The starting design is a 91-residue minibinder aimed at a bacterial 4a-hydroxytetrahydrobiopterin dehydratase. It has no reliably modelled position on that target, so its contacts are unknown.

Target: MDISKLTNSEITEELKNRLQHWKLIENKLQASFKLTSFAESLTLIAQIGTISEKLDHHAEIWNLYDQVTLSVWSHDAGGITERDLEFAQQATSAYQAIAGRGQAYQSQTTTSPPESA

Starting design: SPSLASIIMDIILRALERFEEVLGPAIDQMVLRIKPDEAEAEGGRRRRARVSFRVTPALSADASEEDRERAREIQAEMEREVRAAERAHAQ

Modelled complex:
Amino acid sequence: MDISKLTNSEITEELKNRLQHWKLIENKLQASFKLTSFAESLTLIAQIGTISEKLDHHAEIWNLYDQVTLSVWSHDAGGITERDLEFAQQATSAYQAIAGRGQAYQSQTTTSPPESA
Amino acid sequence: SPSLASIIMDIILRALERFEEVLGPAIDQMVLRIKPDEAEAEGGRRRRARVSFRVTPALSADASEEDRERAREIQAEMEREVRAAERAHAQ
């Protein structure tokens, strides 16, 4: 896939146009998705695993019962690349298929992934 | 052939299903962290991507000692499976 780091303008445009669930936080793309049950959370996480394998690219995953938070970036590029955007798009599509209408829970300021260990 | 990350993800998902099946009423929250990452990094160095993970079932305050022991057993089995997968993949 693409290994070149995107500019902040390129990232901002993509988030506005296609990835409205996602934010750029500390040089990583992050989104939180609310499901209706733990079982739905597991279904989403399994599909994230498939997406990660397909793209050869992994996200940090946080799961709190019915909520899944994803954070993805390209460490080797030092920022966000096309692969991160593709990951975000596919993760969003998987969520929408599980939730039906794609009603993502989006916490703008209050929910952060737990601190890195 | 499946990647190590995919193998580890499958192991974790099976463990999460087991936690829900065996301990569901006693679990207040399930915290999962899977991190693609820099487990080898320190002092500003970073090399291989790999998957670090942590699964922490948060049992209710009223959970029995039997429930806590079951949670520890499921956790230990998951960790053994991950270590075995890592060893096999490193071959």

All structures and effects here come from computation, and none from experiment. Each step makes one or more swaps in the incumbent, the best binder so far, and is judged against it.

Step 1. What comes of serine in place of Ala5, in the binder's first helix, with histidine in place of Lys35, in its first strand?

Result: The predicted effect is neutral. Neither the added hydroxyl nor the imidazole ring gives the binder a definite position, and the starting design stays the incumbent.

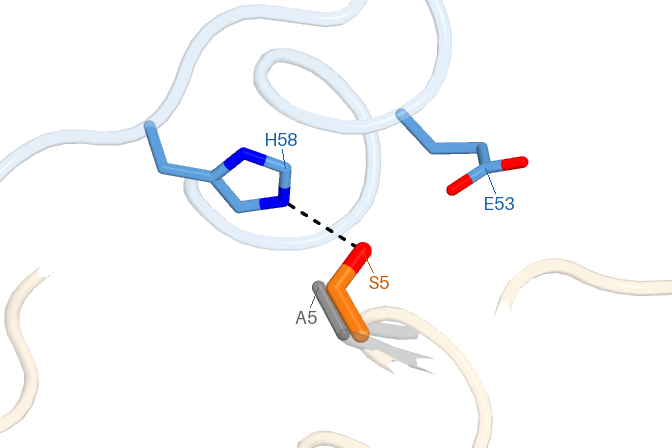
Serine in place of Ala5 near Glu53 and His58, with the old side chain gray, the new one orange and the target's residues blue. Dashes in these pictures mark polar contacts in a single prediction; some don't hold up in repeat predictions, and the text doesn't count them.

Step 2. How does the strand take leucine in place of both Met30 and Pro36?

Result: The prediction hardly moves. Leucine keeps position 30 hydrophobic and frees the backbone at 36 from proline's ring, but the placement remains uncertain.

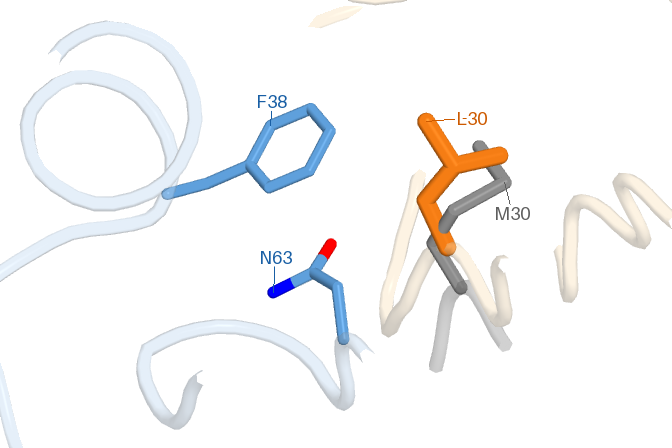
Leucine in place of Met30, with the target's Phe38 and Asn63.

Step 3. What about leucine in place of Pro2, in the opening loop, and glycine in place of Leu16, in the first helix?

Result: The predicted effect is negative, and the binder is still unplaced. Glycine removes a hydrophobic side chain and tends to loosen helices, though either swap could be responsible.

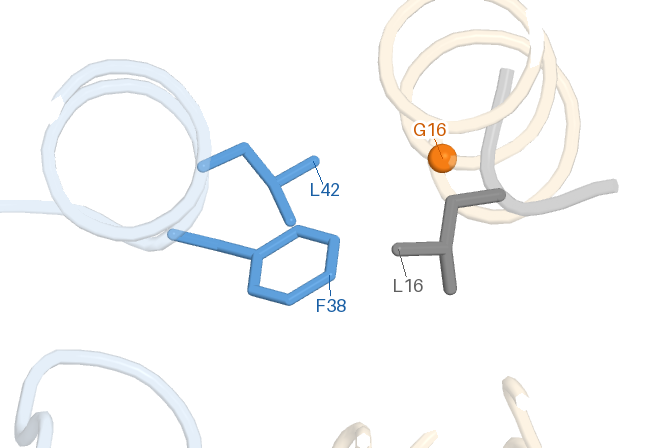
Glycine in place of Leu16, with the target's Phe38 and Leu42.

Step 4. What does proline in place of Met30 do to the strand?

Result: This swap has a negative predicted effect. There are no dependable contacts to consult, but proline lacks a backbone NH and bends the chain, which may disturb the strand.

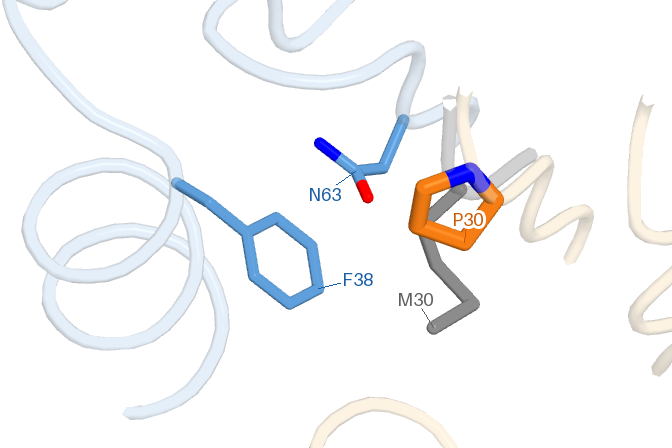
Proline in place of Met30, with the target's Phe38 and Asn63.

Step 5. Further along that strand, what follows from glutamine in place of Leu32?

Result: The effect is predicted to be negative. A polar amide may be a poor substitute for a hydrophobic side chain here, although no trustworthy model of the complex shows why.

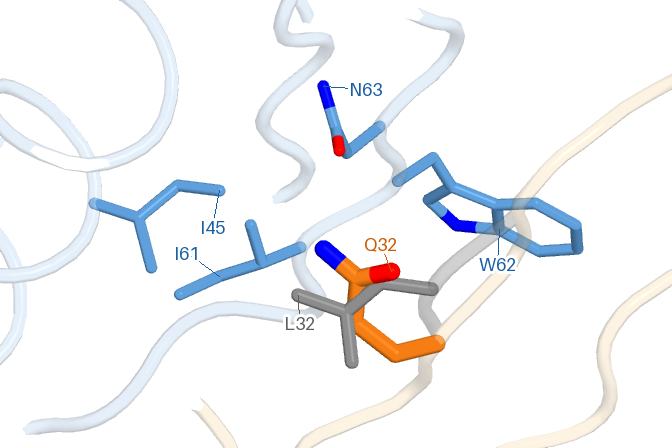
Glutamine in place of Leu32, with the target's Ile45, Ile61, Trp62 and Asn63.

Step 6. How does the first helix respond to glutamate in place of Met9?

Result: Little change is predicted. With the binder unplaced before and after, this says little about whether an interface would accept a charge here.

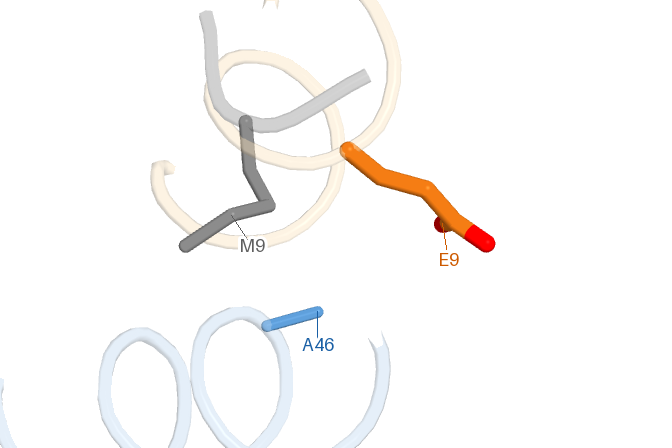
Glutamate in place of Met9 near the target's Ala46, with the old binder laid onto the new pose.

Step 7. What happens with alanine in place of Glu38, in the binder's second helix, and phenylalanine in place of Arg46, in a loop?

Result: Together they are neutral in the prediction. Trading these charges for nonpolar groups leaves the docking unresolved.

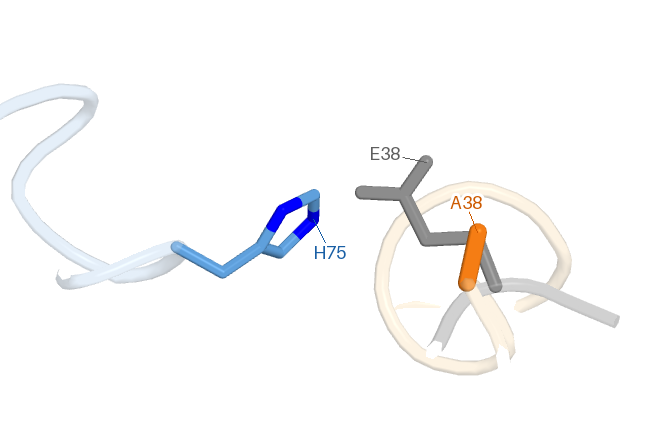
Alanine in place of the binder's Glu38, with the target's His75.

Step 8. What is the effect of leucine in place of Arg33, in the strand?

Result: The predicted effect is negligible. A long cationic side chain becomes a shorter, greasy one, and the binder still finds no clear seat.

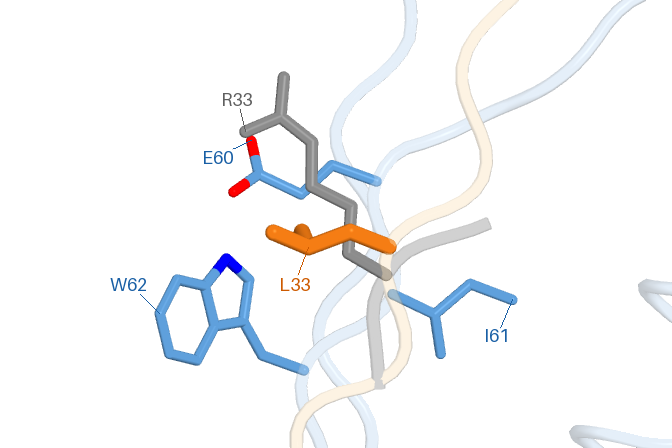
Leucine in place of Arg33 near the target's Glu60, Ile61 and Trp62, with the old binder laid onto the new pose.

Step 9. How does tryptophan in place of Leu16 fare alongside glutamine in place of Met30?

Result: The pair's predicted effect is negative, again without a credible placement. Added bulk in the helix or added polarity in the strand could be the cause, and the step cannot separate them.

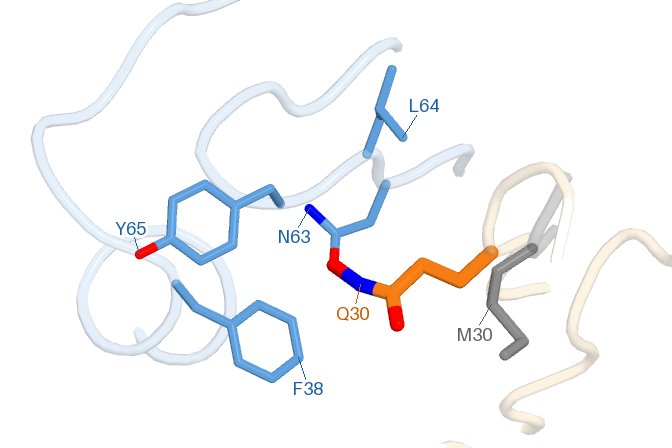
Glutamine in place of Met30 near the target's Phe38, Asn63, Leu64 and Tyr65, with the old binder laid onto the new pose.

Step 10. What does the strand make of arginine in place of Lys35?

Result: The prediction is essentially unchanged. The swap preserves the positive charge and does nothing to settle the binder.

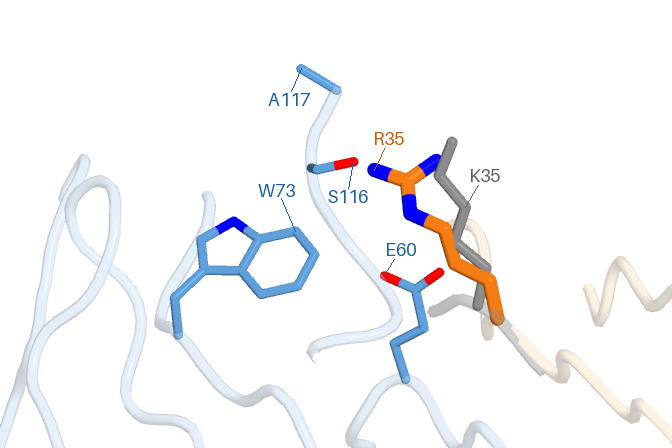
Arginine in place of Lys35, with the target's Glu60, Trp73, Ser116 and Ala117.

Step 11. What if arginine in place of Lys35 is joined by lysine in place of Arg46?

Result: These also have a neutral predicted effect. Both sites keep their charge, the position stays uncertain, and the starting design remains the incumbent.

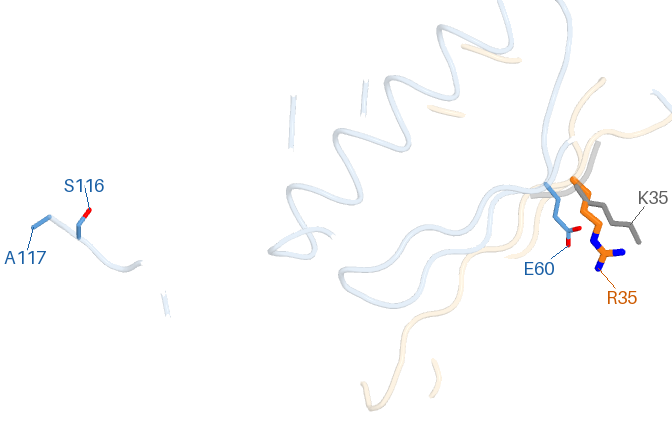
Arginine in place of Lys35, with the target's Glu60, Ser116 and Ala117.

Step 12. In the first helix, what comes of tyrosine in place of Ala5?

Result: The predicted effect is strongly positive, and the binder now has a defined position. Tyr5 lies against Gly49, Ser52 and Glu53 on a target helix and His58 in a target loop. Glycine has no side chain, so it probably leaves room for a broad ring to anchor the binder, which neither alanine nor the serine of step 1 could do. This design becomes the incumbent.

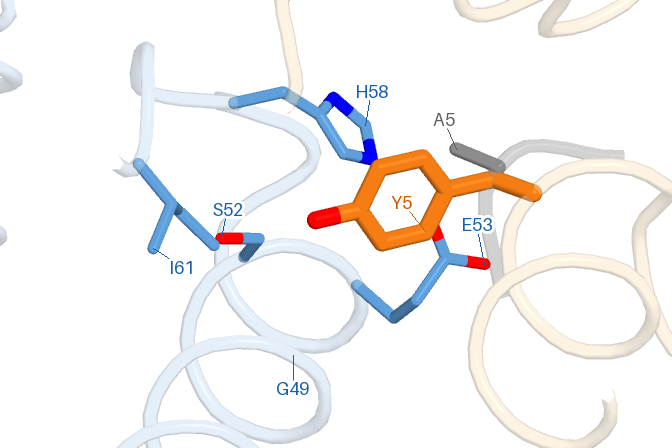
Tyrosine in place of Ala5, with the target's Gly49, Ser52, Glu53, His58 and Ile61.

Step 13. Leu13, in the same helix, rests against the target's Ile45 and Ala46. What does valine in place of Leu13 do?

Result: Here the predicted effect is negative. Val13 only grazes the target's Leu42 and Ile45. It is probably too short to fill this hydrophobic patch, and its branching near the backbone suits a helix less well.

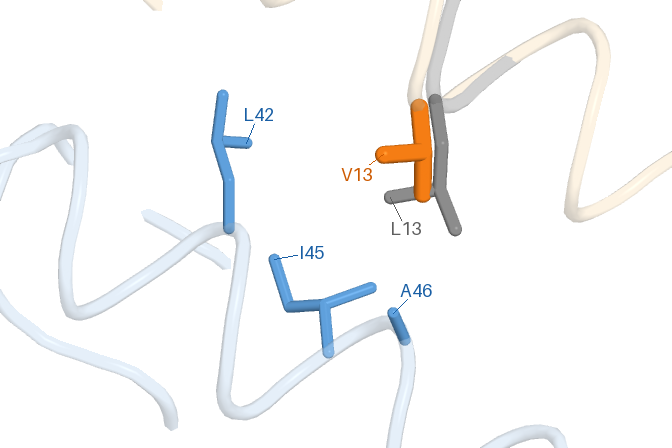
Valine in place of Leu13, with the target's Leu42, Ile45 and Ala46.

Step 14. Met9 brushes the target's Ile45, Gly49 and Ile61, while Met30 leans on the target's Phe38 and shares a backbone hydrogen bond with its Tyr65. What follows from valine in place of Met9 and proline in place of Met30?

Result: A large negative effect is predicted. Val9 keeps only a faint touch on Ile45, and Pro30 still meets Phe38 but loses the bond to Tyr65. The binder's Tyr5 leaves the target's Glu53 for Ala59, hydrogen bonding to its backbone, and Leu13 gains the target's Leu42. Those gains apparently cannot offset the losses, and both swaps may share the blame.

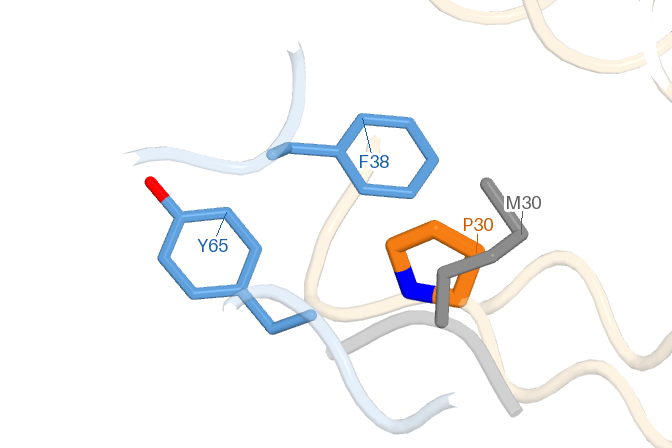
Proline in place of Met30, with the target's Phe38 and Tyr65.

Step 15. Val31, in the strand, skims the target's Trp62, Asn63 and Leu64, and the binder's Glu38 makes slight contact with the target's His75. What happens with glutamate in place of Val31 and arginine in place of Glu38?

Result: The pair has a large positive predicted effect and is carried forward in the new incumbent. Glu31 hydrogen bonds to Trp62 and lies along both Trp62 and Leu64, while Arg38 remains only lightly in touch with His75. The binder's Leu13 picks up the target's Leu42, and its Arg33 loses a salt bridge to the target's Glu60. Glutamate's reach and hydrogen-bond-accepting tip offer a plausible explanation, but neither swap is tested alone.

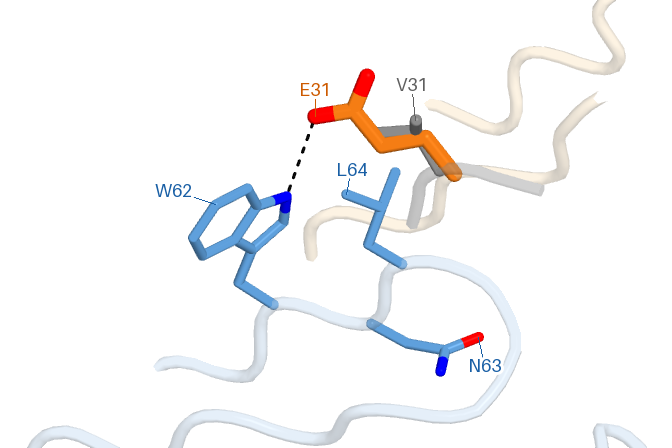
Glutamate in place of Val31, with the target's Trp62, Asn63 and Leu64.

Step 16. Met30 still contacts the target's Phe38 and bonds through its backbone to Tyr65. How does this incumbent take proline in place of Met30?

Result: The predicted effect is sharply negative. Pro30 keeps both interactions and even rests against Tyr65, but neighbouring Glu31 loses the target's Leu64. These small shifts hardly explain so large a drop. Strain in the strand is a likelier cause, and would fit steps 4 and 14 too.

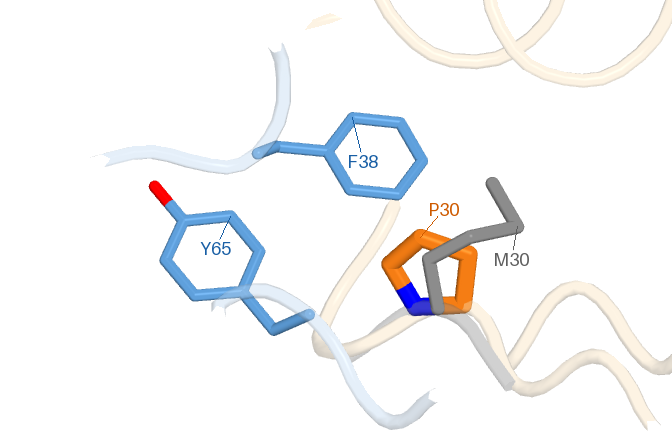
Proline in place of Met30, with the target's Phe38 and Tyr65.

Step 17. With the same Phe38 and Tyr65 contacts at stake, what about leucine in place of Met30?

Result: The effect comes out neutral in the prediction, so Met30 stays. Leu30 keeps Phe38 and the backbone bond and also lies against Tyr65. Its contacts match proline's, which supports the idea that proline's trouble lies in backbone geometry.

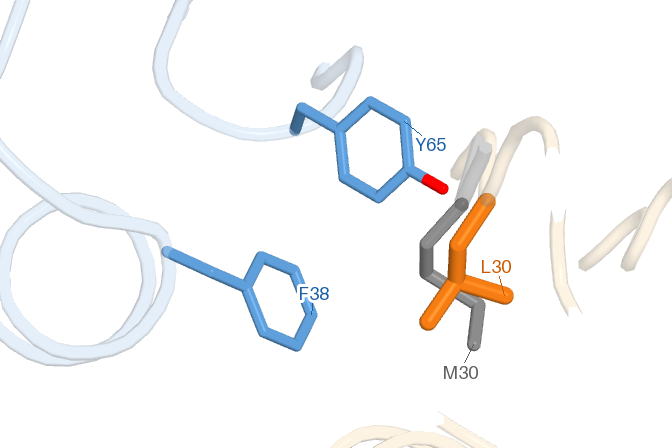
Leucine in place of Met30, with the target's Phe38 and Tyr65.

Step 18. Met9 sits in light contact with the target's Ile45, Gly49 and Ile61. What does valine in place of Met9 do alone?

Result: Its predicted effect is negative. Val9 brushes Ile45 and Gly49 but no longer reaches Ile61. The binder's Tyr5 leaves the target's Gly49 and Glu53 to rest on Ala59 and bond to its backbone, while the binder's Ser3 gains a backbone hydrogen bond to Glu53. A short, branched residue may reseat the helix and dislodge the tyrosine, which moves similarly in step 14.

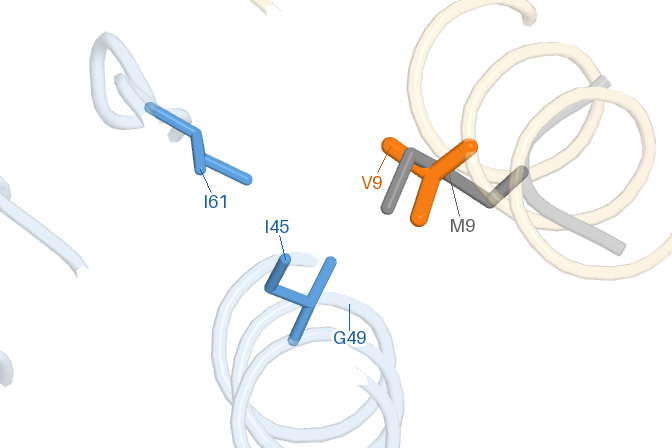
Valine in place of Met9, with the target's Ile45, Gly49 and Ile61.

Step 19. Leu16 nestles against the target's Phe38 and Leu42. What comes of glutamine in place of Leu16?

Result: No real change is predicted, and Leu16 stays. Gln16 keeps both contacts, and the binder's Arg38 gains a hydrogen bond to the backbone of the target's His58. Moderate size may matter more here than polarity, which would fit the setbacks with glycine and tryptophan, though each came with another swap.

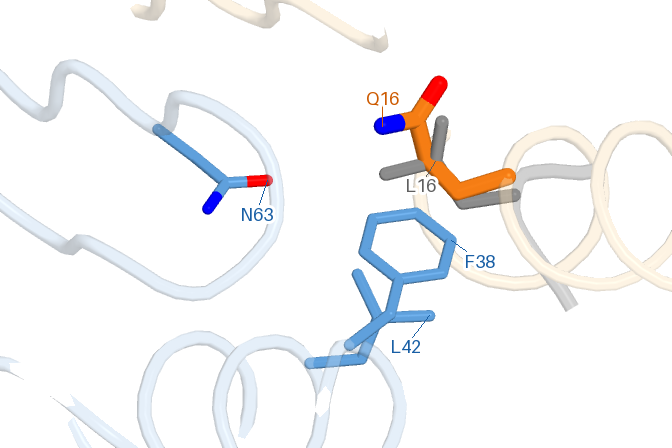
Glutamine in place of Leu16, with the target's Phe38, Leu42 and Asn63.

The best design overall is that of step 15, with tyrosine in place of Ala5, glutamate in place of Val31 and arginine in place of Glu38. It is predicted to be far better than the start, with a confidently modelled interface.

Final design: SPSLYSIIMDIILRALERFEEVLGPAIDQMELRIKPDRAEAEGGRRRRARVSFRVTPALSADASEEDRERAREIQAEMEREVRAAERAHAQ

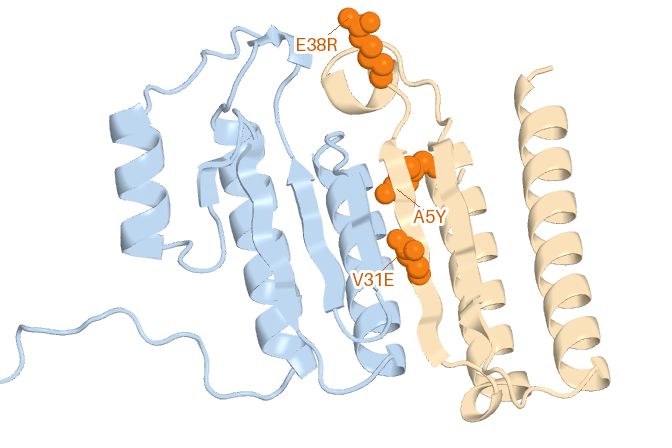
The whole final complex, with the target pale blue, the binder pale orange and the side chains that differ from the start as orange spheres.

The predictions favor a binder that lays a helix along the target's helix and a strand along its strand. The helix wants a large aromatic such as tyrosine at position 5, over the target's Gly49, Ser52, Glu53 and His58. It does better with long methionine at 9 than with valine, and needs leucine's reach at 13 to cover the target's Leu42, Ile45 and Ala46. A medium-sized leucine or glutamine at 16 meets the target's Phe38 and Leu42. At either end, the binder's Ser3 and Glu20 hydrogen bond to the target's Glu53 and Tyr65, respectively.

In the strand, binder positions 30, 32 and 34 form backbone hydrogen bonds with the target's Tyr65, Asn63 and Ile61. Methionine or leucine suits position 30, against the target's Phe38. Glutamate at 31, bonded to the target's Trp62, is favored in company with arginine at 38. The swaps to avoid, by these predictions, are proline at 30, valine at 9 or 13 and, on weaker evidence, glutamine at 32.